# Side-chain changes in an antibody Fv modelled against a DUF732 protein

The target was a DUF732 domain-containing protein from Mycobacteriaceae.

Target sequence: MAHIGIRSKVSRHLRRLVSASILTASVFGAATAVQPPRAVAVPGPEIEYTYDVMVRRHYDFPGNDAIGYGFAICDKVSRGEPYASVMGDVKADVLPNDEFAANYLVSNAVGILCPAQIWQLRSSAAGYRPPAG

Starting Fv, numbered sequentially along each chain: VH: DVQLQESGPSLVKPSQTLSLTCSVTGDSSEYSLRSWIRKFPGNRLEYMGYVIYGTKINYNPSLKSRISITRDTSKNQYYLDLNSVTTEDTATYYCANLSSGYWGQGTLVTVSA VL: DIVLTQSPATLSVTPGNSVSLSCRASQSIGDALHWYQQKSHESPRLLIKYTDIRESGIPSRFRGRGRGTRFRLSINSVETEDFGMYFCQQGYSYPLTFGGGTKLEIK

This is the structural model for those sequences.
Amino acid sequence: MAHIGIRSKVSRHLRRLVSASILTASVFGAATAVQPPRAVAVPGPEIEYTYDVMVRRHYDFPGNDAIGYGFAICDKVSRGEPYASVMGDVKADVLPNDEFAANYLVSNAVGILCPAQIWQLRSSAAGYRPPAG
Amino acid sequence: DVQLQESGPSLVKPSQTLSLTCSVTGDSSEYSLRSWIRKFPGNRLEYMGYVIYGTKINYNPSLKSRISITRDTSKNQYYLDLNSVTTEDTATYYCANLSSGYWGQGTLVTVSA
Amino acid sequence: DIVLTQSPATLSVTPGNSVSLSCRASQSIGDALHWYQQKSHESPRLLIKYTDIRESGIPSRFRGRGRGTRFRLSINSVETEDFGMYFCQQGYSYPLTFGGGTKLEIK
């Protein structure tokens, strides 16, 4: 089981490993099943995703709509569009359009907004090689 | 050049359902976050909720038993239904995409006998 | 719910002078604090997202700063079109919440 998250530095479930690549995820911390969580609010997935791609990386999205773009990625993956095709779409649409930026965006979108689809993304990413340019 | 426009009745009686439509024009994406926000007399703003891609929803817990936000992608519209209204629901209602920062002009709805 | 407290409630300023508006959160929200302007008979306009990132088309005289629970919006050399209401909004956790607003008015 994997729990992946990247967001504010306050301790939480983390899903940061999606951004390194589609390779692996780390699960941190045991569940706090016993005592009540204090009134520490946790960000919603849309908020966490937006922080990573807008604040940490400063990506520039069509229509200034990072959340909409991220869910479009989720839909593409759920319909079976392979990683290489999704990467190509992102490089055409989003600035900066390099391999790192595209992978970071795709990994964060799927890992945070639609984690149930991680398996499809990983399956199609096996053996991926960046285009020669 | 994305535009959002609210429409619906300006007067609703207590205990009835308030129903509003947001029409989206311009560069629209069916994956955009579709939210409703209202502004009470005295300038207090309240996030009501959103619907997004598929049927993902998030409602303000204070409204959860009374609110429904739905969409019709073929018309590029989304809707607010707020049940069992009282005079305390009198407000200006806005549709908005809080990710992109686009807001409609707002529509005043008065709840009065 | 995360409560945002804005101060002052009203701020009177002569055009050309600079002002600073305060927003305080009831718990840490990192830098997930956004600022809106609303002029009479208009919808809210997003000015600054994530504490200090100006939206496209927003003049550089608007600057945000802060982190955690304390945030400020500065307006250097206030212009006549700047008068109106200013709201902060936290985008950290649901439900999203707004401050009570600061009215910026001509002195």

Every structure and binding effect described here was computed, not measured.

## Step 1: heavy-chain p.Arg34Trp + light-chain p.Thr51Ser

These changes in CDR-H1 and CDR-L2 performed about as well as the starting design in silico, so it remained the working design. Neither position held a steady target contact before or after, although the pose shifted and light-chain Ser93 left target Ala41.

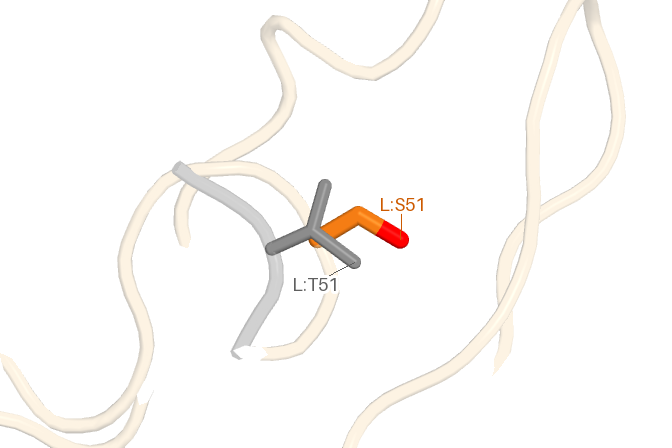
Light-chain p.Thr51Ser, with the old side chain gray and the new one orange; target residues, blue in other close-ups, are too distant to appear. Each close-up shows one of several predicted models, with close polar atoms joined by dashes; the text counts only contacts that most of the models share.

## Step 2: heavy-chain p.Ser100Pro + light-chain p.Leu96Arg

Proline in CDR-H3 with arginine in CDR-L3 underperformed severely in silico and was dropped. Heavy-chain Ser100 had rested on target Asp65 and made a backbone hydrogen bond to Asn64, while light-chain Leu96 had grazed target Ile47. No reliable pose emerged. Proline's missing amide hydrogen or a charge beside isoleucine could each have been responsible.

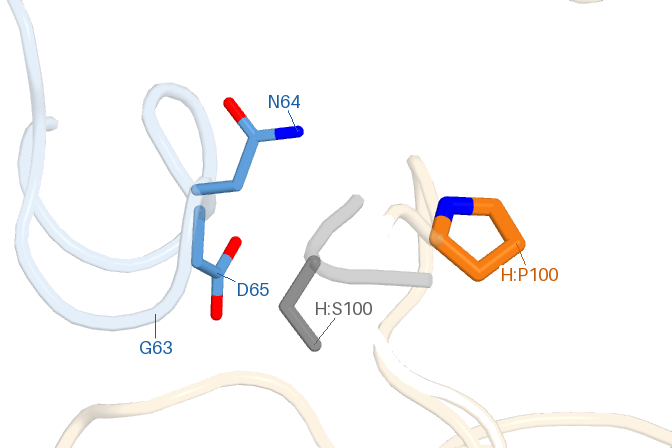
Heavy-chain p.Ser100Pro beside target Gly63, Asn64 and Asp65.

## Step 3: heavy-chain p.Ser32Gly + p.Lys56Gly

With glycines in CDR-H1 and CDR-H2, the variant underperformed in silico and was set aside. Ser32 had hydrogen-bonded to target Asp65, and Lys56 had lain against target Phe71. Glycine offers no side chain for either role, which may explain why the complex could not be modelled confidently.

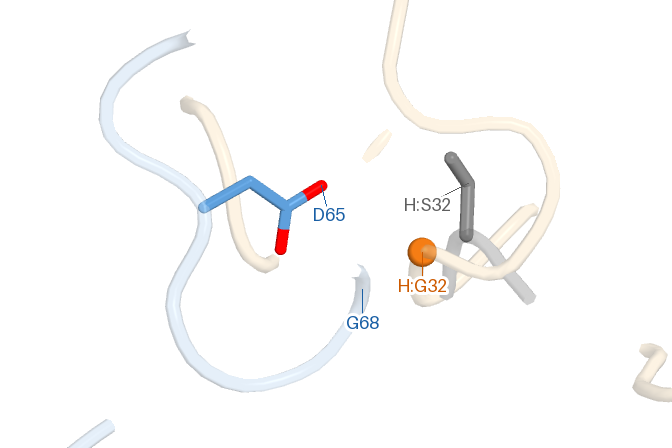
Heavy-chain p.Ser32Gly near target Asp65 and Gly68.

## Step 4: heavy-chain p.Ser32His + light-chain p.Lys49Ser

This pair underperformed by a wide margin in silico and was discarded. It replaced the serine bonded to target Asp65 and shortened a framework lysine that had packed against target Met54. The pose was uncertain, but histidine may have been too bulky for a site suited to a small hydroxyl.

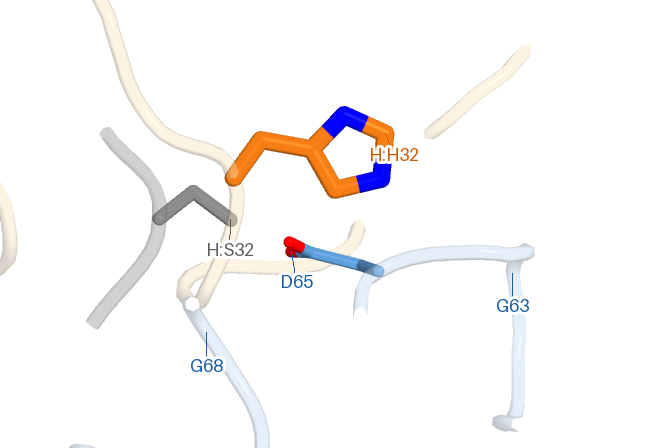
Heavy-chain p.Ser32His near target Gly63, Asp65 and Gly68.

## Step 5: heavy-chain p.Tyr31Met + light-chain p.Glu55Asn

The working design far outperformed this CDR-H1 and CDR-L2 variant in silico and was retained. Heavy-chain Tyr31 had covered Gly68, Phe71, Ala72 and Asp75 on a target helix, hydrogen-bonding to the aspartate. Light-chain Glu55 had bonded to target Asn64. Methionine lacks both ring and hydroxyl, and asparagine has less reach than glutamate, though no dependable pose showed which mattered.

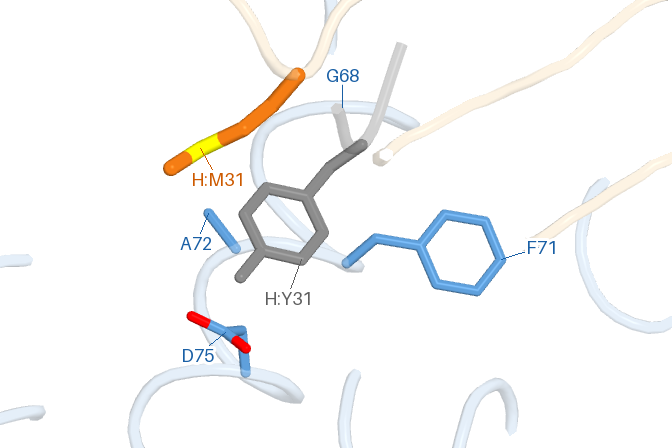
Heavy-chain p.Tyr31Met with target Gly68, Phe71, Ala72 and Asp75.

## Step 6: heavy-chain p.Ser32Asp + light-chain p.Tyr94Phe

Together, these changes underperformed heavily in silico and were not kept. Aspartate probably repelled target Asp65, the serine's former partner. In CDR-L3, Tyr94 had packed against target Gly44 and Ile47 and bonded to Glu46, using a hydroxyl that phenylalanine lacks. The variant could not be placed with confidence.

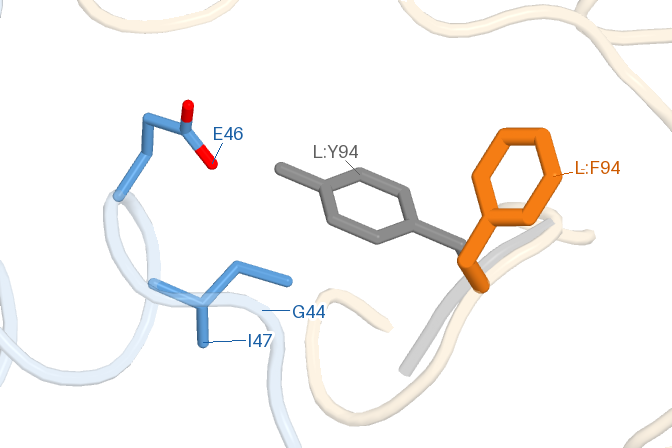
Light-chain p.Tyr94Phe, laid onto the earlier pose, with target Gly44, Glu46 and Ile47.

## Step 7: heavy-chain p.Ser100Ala

Alanine at this CDR-H3 position outperformed serine in silico, giving a new working design. It preserved the backbone bond to target Asn64 and the packing on Asp65, so the hydroxyl appeared dispensable. Heavy-chain Tyr102 gained packing and a hydrogen bond at the backbone of target Gly63. That may have outweighed the loss of heavy-chain Ser99's bonds to target Asp65 and Ile67, and of light-chain Tyr92's contact with target Ala41.

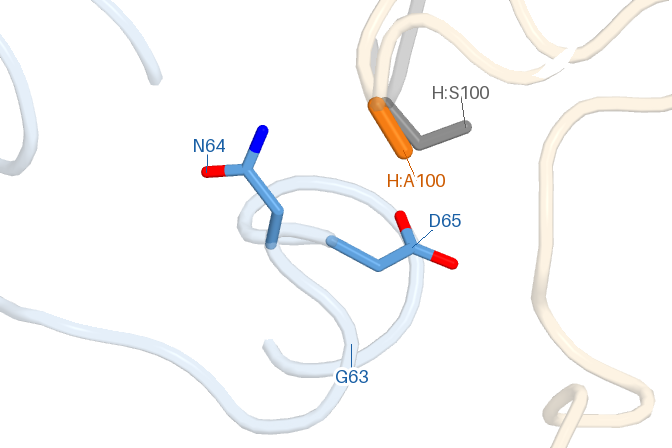
Heavy-chain p.Ser100Ala beside target Gly63, Asn64 and Asp65.

## Step 8: light-chain p.Ser93Trp

Tryptophan in CDR-L3 roughly matched the working design in silico and was not adopted. Serine had only brushed target Ile47, whereas the indole lay against Val42. This added hydrophobic contact brought no clear predicted benefit.

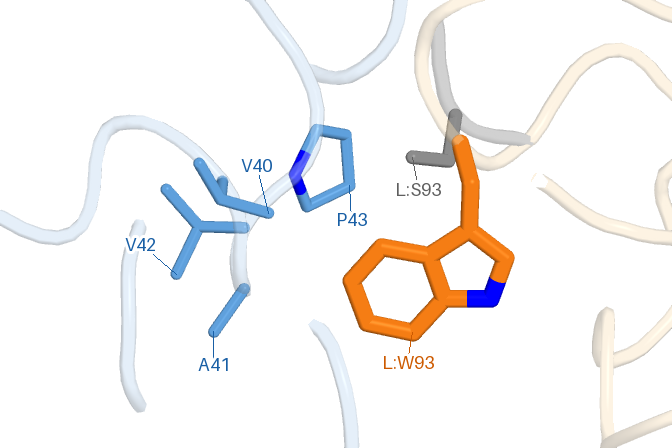
Light-chain p.Ser93Trp near target Val40, Ala41, Val42 and Pro43, with the old binder laid onto the new pose.

## Step 9: heavy-chain p.Tyr31Leu + light-chain p.Asp31Tyr

These CDR-H1 and CDR-L1 changes underperformed in silico and were dropped. Leucine still touched target Phe71 and Ala72 but lost Gly68 and Asp75, and heavy-chain Tyr53 also lost its bond to Asp75. The new light-chain tyrosine packed against target Tyr51, where aspartate had made a hydrogen bond. Nonpolar packing seemed a poor substitute for these polar links.

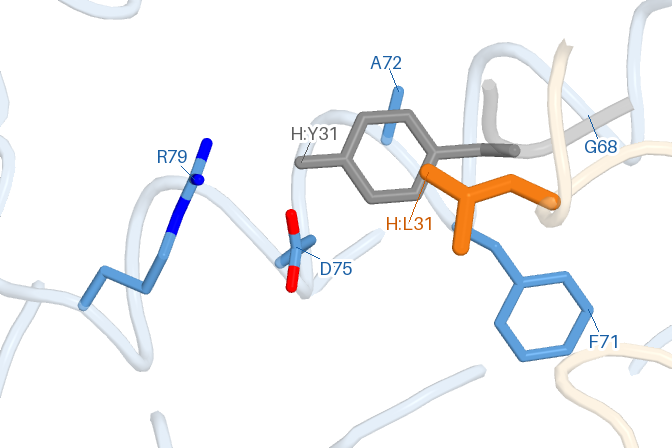
Heavy-chain p.Tyr31Leu with target Gly68, Phe71, Ala72 and Asp75.

## Step 10: heavy-chain p.Ser99Ala + light-chain p.Lys49Ala

In silico, the double alanine variant underperformed sharply, leaving the working design unchanged. Heavy-chain Ala99 kept serine's packing on target Ile67, but light-chain Ala49 lost lysine's slight contacts with target Met54 and Asn64. The pose shifted, breaking the bonds from heavy-chain Asn97 to target Asp65 and from light-chain Glu55 to target Asn64. The lysine may have helped to hold this loop in position.

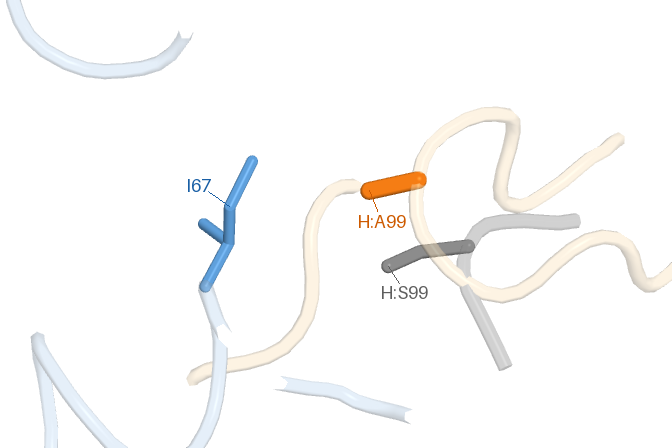
Heavy-chain p.Ser99Ala beside target Ile67.

## Step 11: heavy-chain p.Lys56Arg + p.Ser99Asn

The variant carrying arginine and asparagine outperformed the working design in silico and replaced it. Lys56 had by then only skimmed target Phe71 and Leu113; arginine, longer and richer in donors, packed against the ring and bonded to the Leu113 backbone. Asn99 kept the contact with target Ile67 and added a bond to Asp65. Either gain could have contributed.

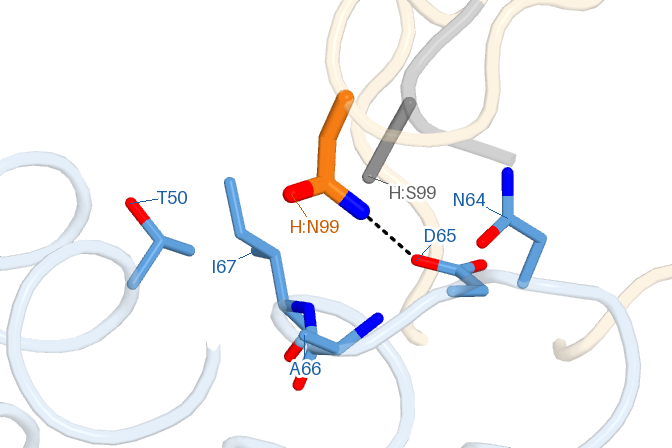
Heavy-chain p.Ser99Asn among target Thr50, Asn64, Asp65 and Ile67.

## Step 12: light-chain p.Gly91Ser + p.Tyr94Gln

This CDR-L3 pair underperformed in silico and was not retained. Ser91, like glycine, scarcely reached target Ile47, while Gln94 lost the ring's packing on target Gly44 and Ile47. Heavy-chain Tyr50 also lost its bond to target Glu46. A new salt bridge from heavy-chain Arg56 to that glutamate apparently did not compensate.

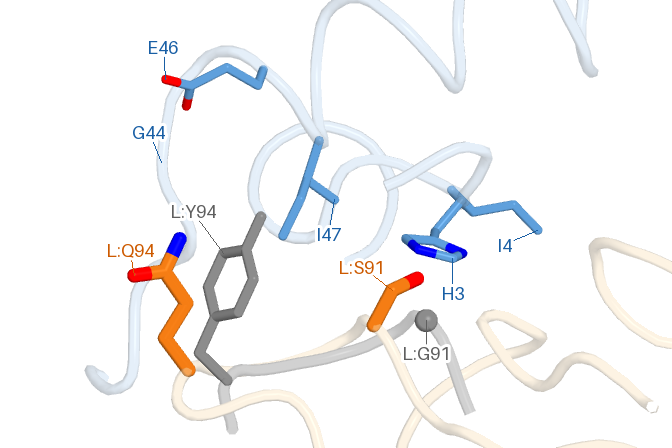
Light-chain p.Gly91Ser + p.Tyr94Gln near target Gly44, Glu46 and Ile47.

## Step 13: heavy-chain p.Tyr53Gly + light-chain p.Tyr92Phe

The working design outperformed this CDR-H2 and CDR-L3 variant in silico and stayed in place. Glycine gave up tyrosine's packing on target Phe71 and Asp75. Light-chain Phe92 settled against target Val42 and Pro43, where tyrosine had made little contact, but the pose moved. Heavy-chain Arg56 lost its bond to target Leu113, and light-chain Lys49 left target Met54 and Asn64. These losses probably outweighed the new packing.

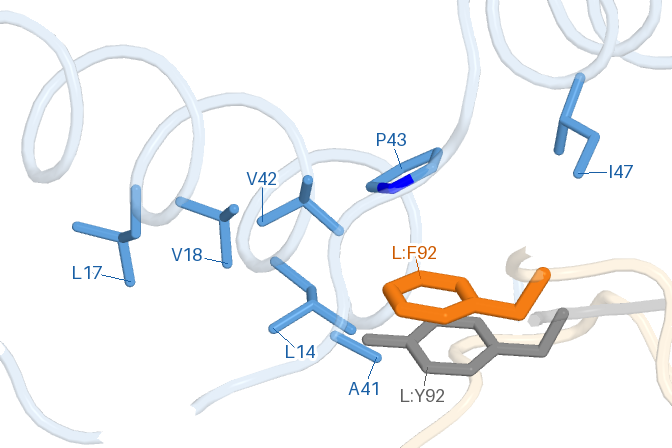
Light-chain p.Tyr92Phe near target Val42, Pro43 and Ile47.

## Step 14: heavy-chain p.Leu33Ile + p.Thr55Glu

Isoleucine in CDR-H1 with glutamate in CDR-H2 outperformed the working design in silico, and both were carried forward. Ile33 only grazed target Ile67, as leucine had, and position 55 had no steady target contact in either form. The contacts did not explain the improvement.

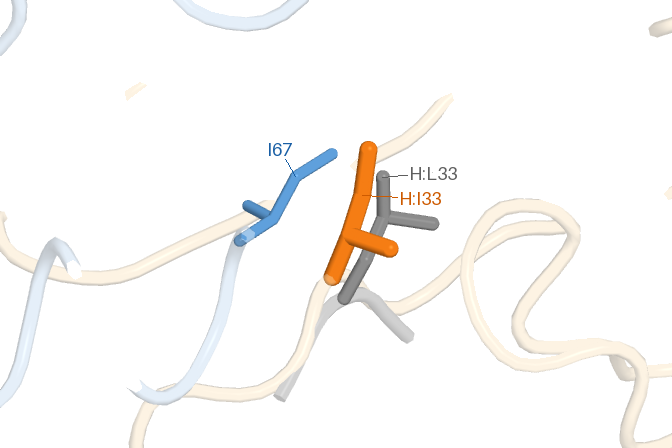
Heavy-chain p.Leu33Ile beside target Ile67.

## Step 15: light-chain p.Ala32Ser

Serine in CDR-L1 performed about level with alanine in silico and was not taken up. Unlike alanine, it lightly touched target Tyr51, to which light-chain Asp31 gained a bond. Heavy-chain Glu30, however, came close to the like charge of target Asp75, perhaps offsetting that gain.

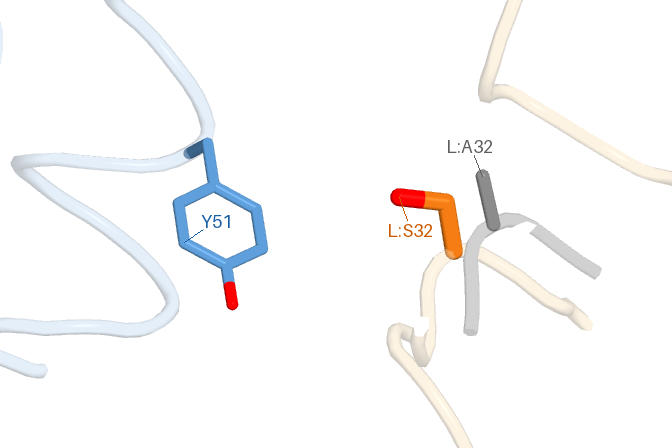
Light-chain p.Ala32Ser beside target Tyr51.

## Step 16: heavy-chain p.Asn99Leu + light-chain p.Asp31Val

With leucine in CDR-H3 and valine in CDR-L1, the variant outperformed the working design in silico and succeeded it. Heavy-chain Leu99 traded asparagine's contacts with target Asp65 and Ile67 for packing on Thr50. Light-chain Val31 packed against target Val55, which aspartate had hardly reached. Light-chain Tyr50 gained a bond to target Thr50, and heavy-chain Tyr102 regained packing on target Gly63. Nonpolar side chains plausibly suited this helix face, though neither change was tested alone.

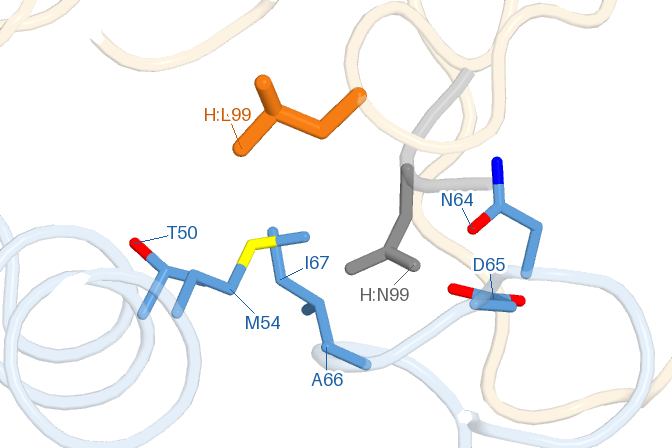
Heavy-chain p.Asn99Leu among target Thr50, Met54, Asp65 and Ile67.

## The final design and what the target favors

The best design carried heavy-chain p.Leu33Ile + p.Thr55Glu + p.Lys56Arg + p.Ser99Leu + p.Ser100Ala and light-chain p.Asp31Val. It far outperformed the starting design in silico, with a confidently modelled interface.

Final sequence: VH: DVQLQESGPSLVKPSQTLSLTCSVTGDSSEYSIRSWIRKFPGNRLEYMGYVIYGERINYNPSLKSRISITRDTSKNQYYLDLNSVTTEDTATYYCANLLAGYWGQGTLVTVSA VL: DIVLTQSPATLSVTPGNSVSLSCRASQSIGVALHWYQQKSHESPRLLIKYTDIRESGIPSRFRGRGRGTRFRLSINSVETEDFGMYFCQQGYSYPLTFGGGTKLEIK

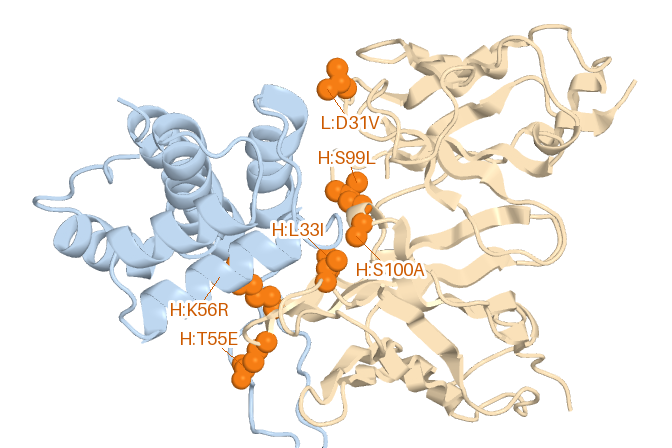
The final complex, with the target pale blue, the binder pale orange and the changed side chains as orange spheres.

On the target helix bearing Phe71 and Asp75, the predictions favored heavy-chain Tyr31 and Tyr53, which combined ring packing with hydrogen bonding, flanked by Ile52 and the long Arg56. The target's Gly63–Asp65 loop suited a small hydroxyl at heavy-chain 32, alanine with a free backbone amide at 100, and bonds from heavy-chain Tyr102 and light-chain Lys49 and Glu55.

Along target Thr50, Met54 and Val55, the models favored nonpolar heavy-chain Leu99 and light-chain Val31 beside light-chain Tyr50. Target Glu46 was held by two tyrosines, heavy-chain Tyr50 and light-chain Tyr94.

The predictions argued against replacing heavy-chain Tyr31, Ser32 or Tyr53, or light-chain Lys49 or Tyr94, and against proline at heavy-chain 100 or acidic groups near target Asp65. Extra packing near target Val42 showed no clear benefit. Because the unfavorable changes all came in pairs, each individual warning remained an inference.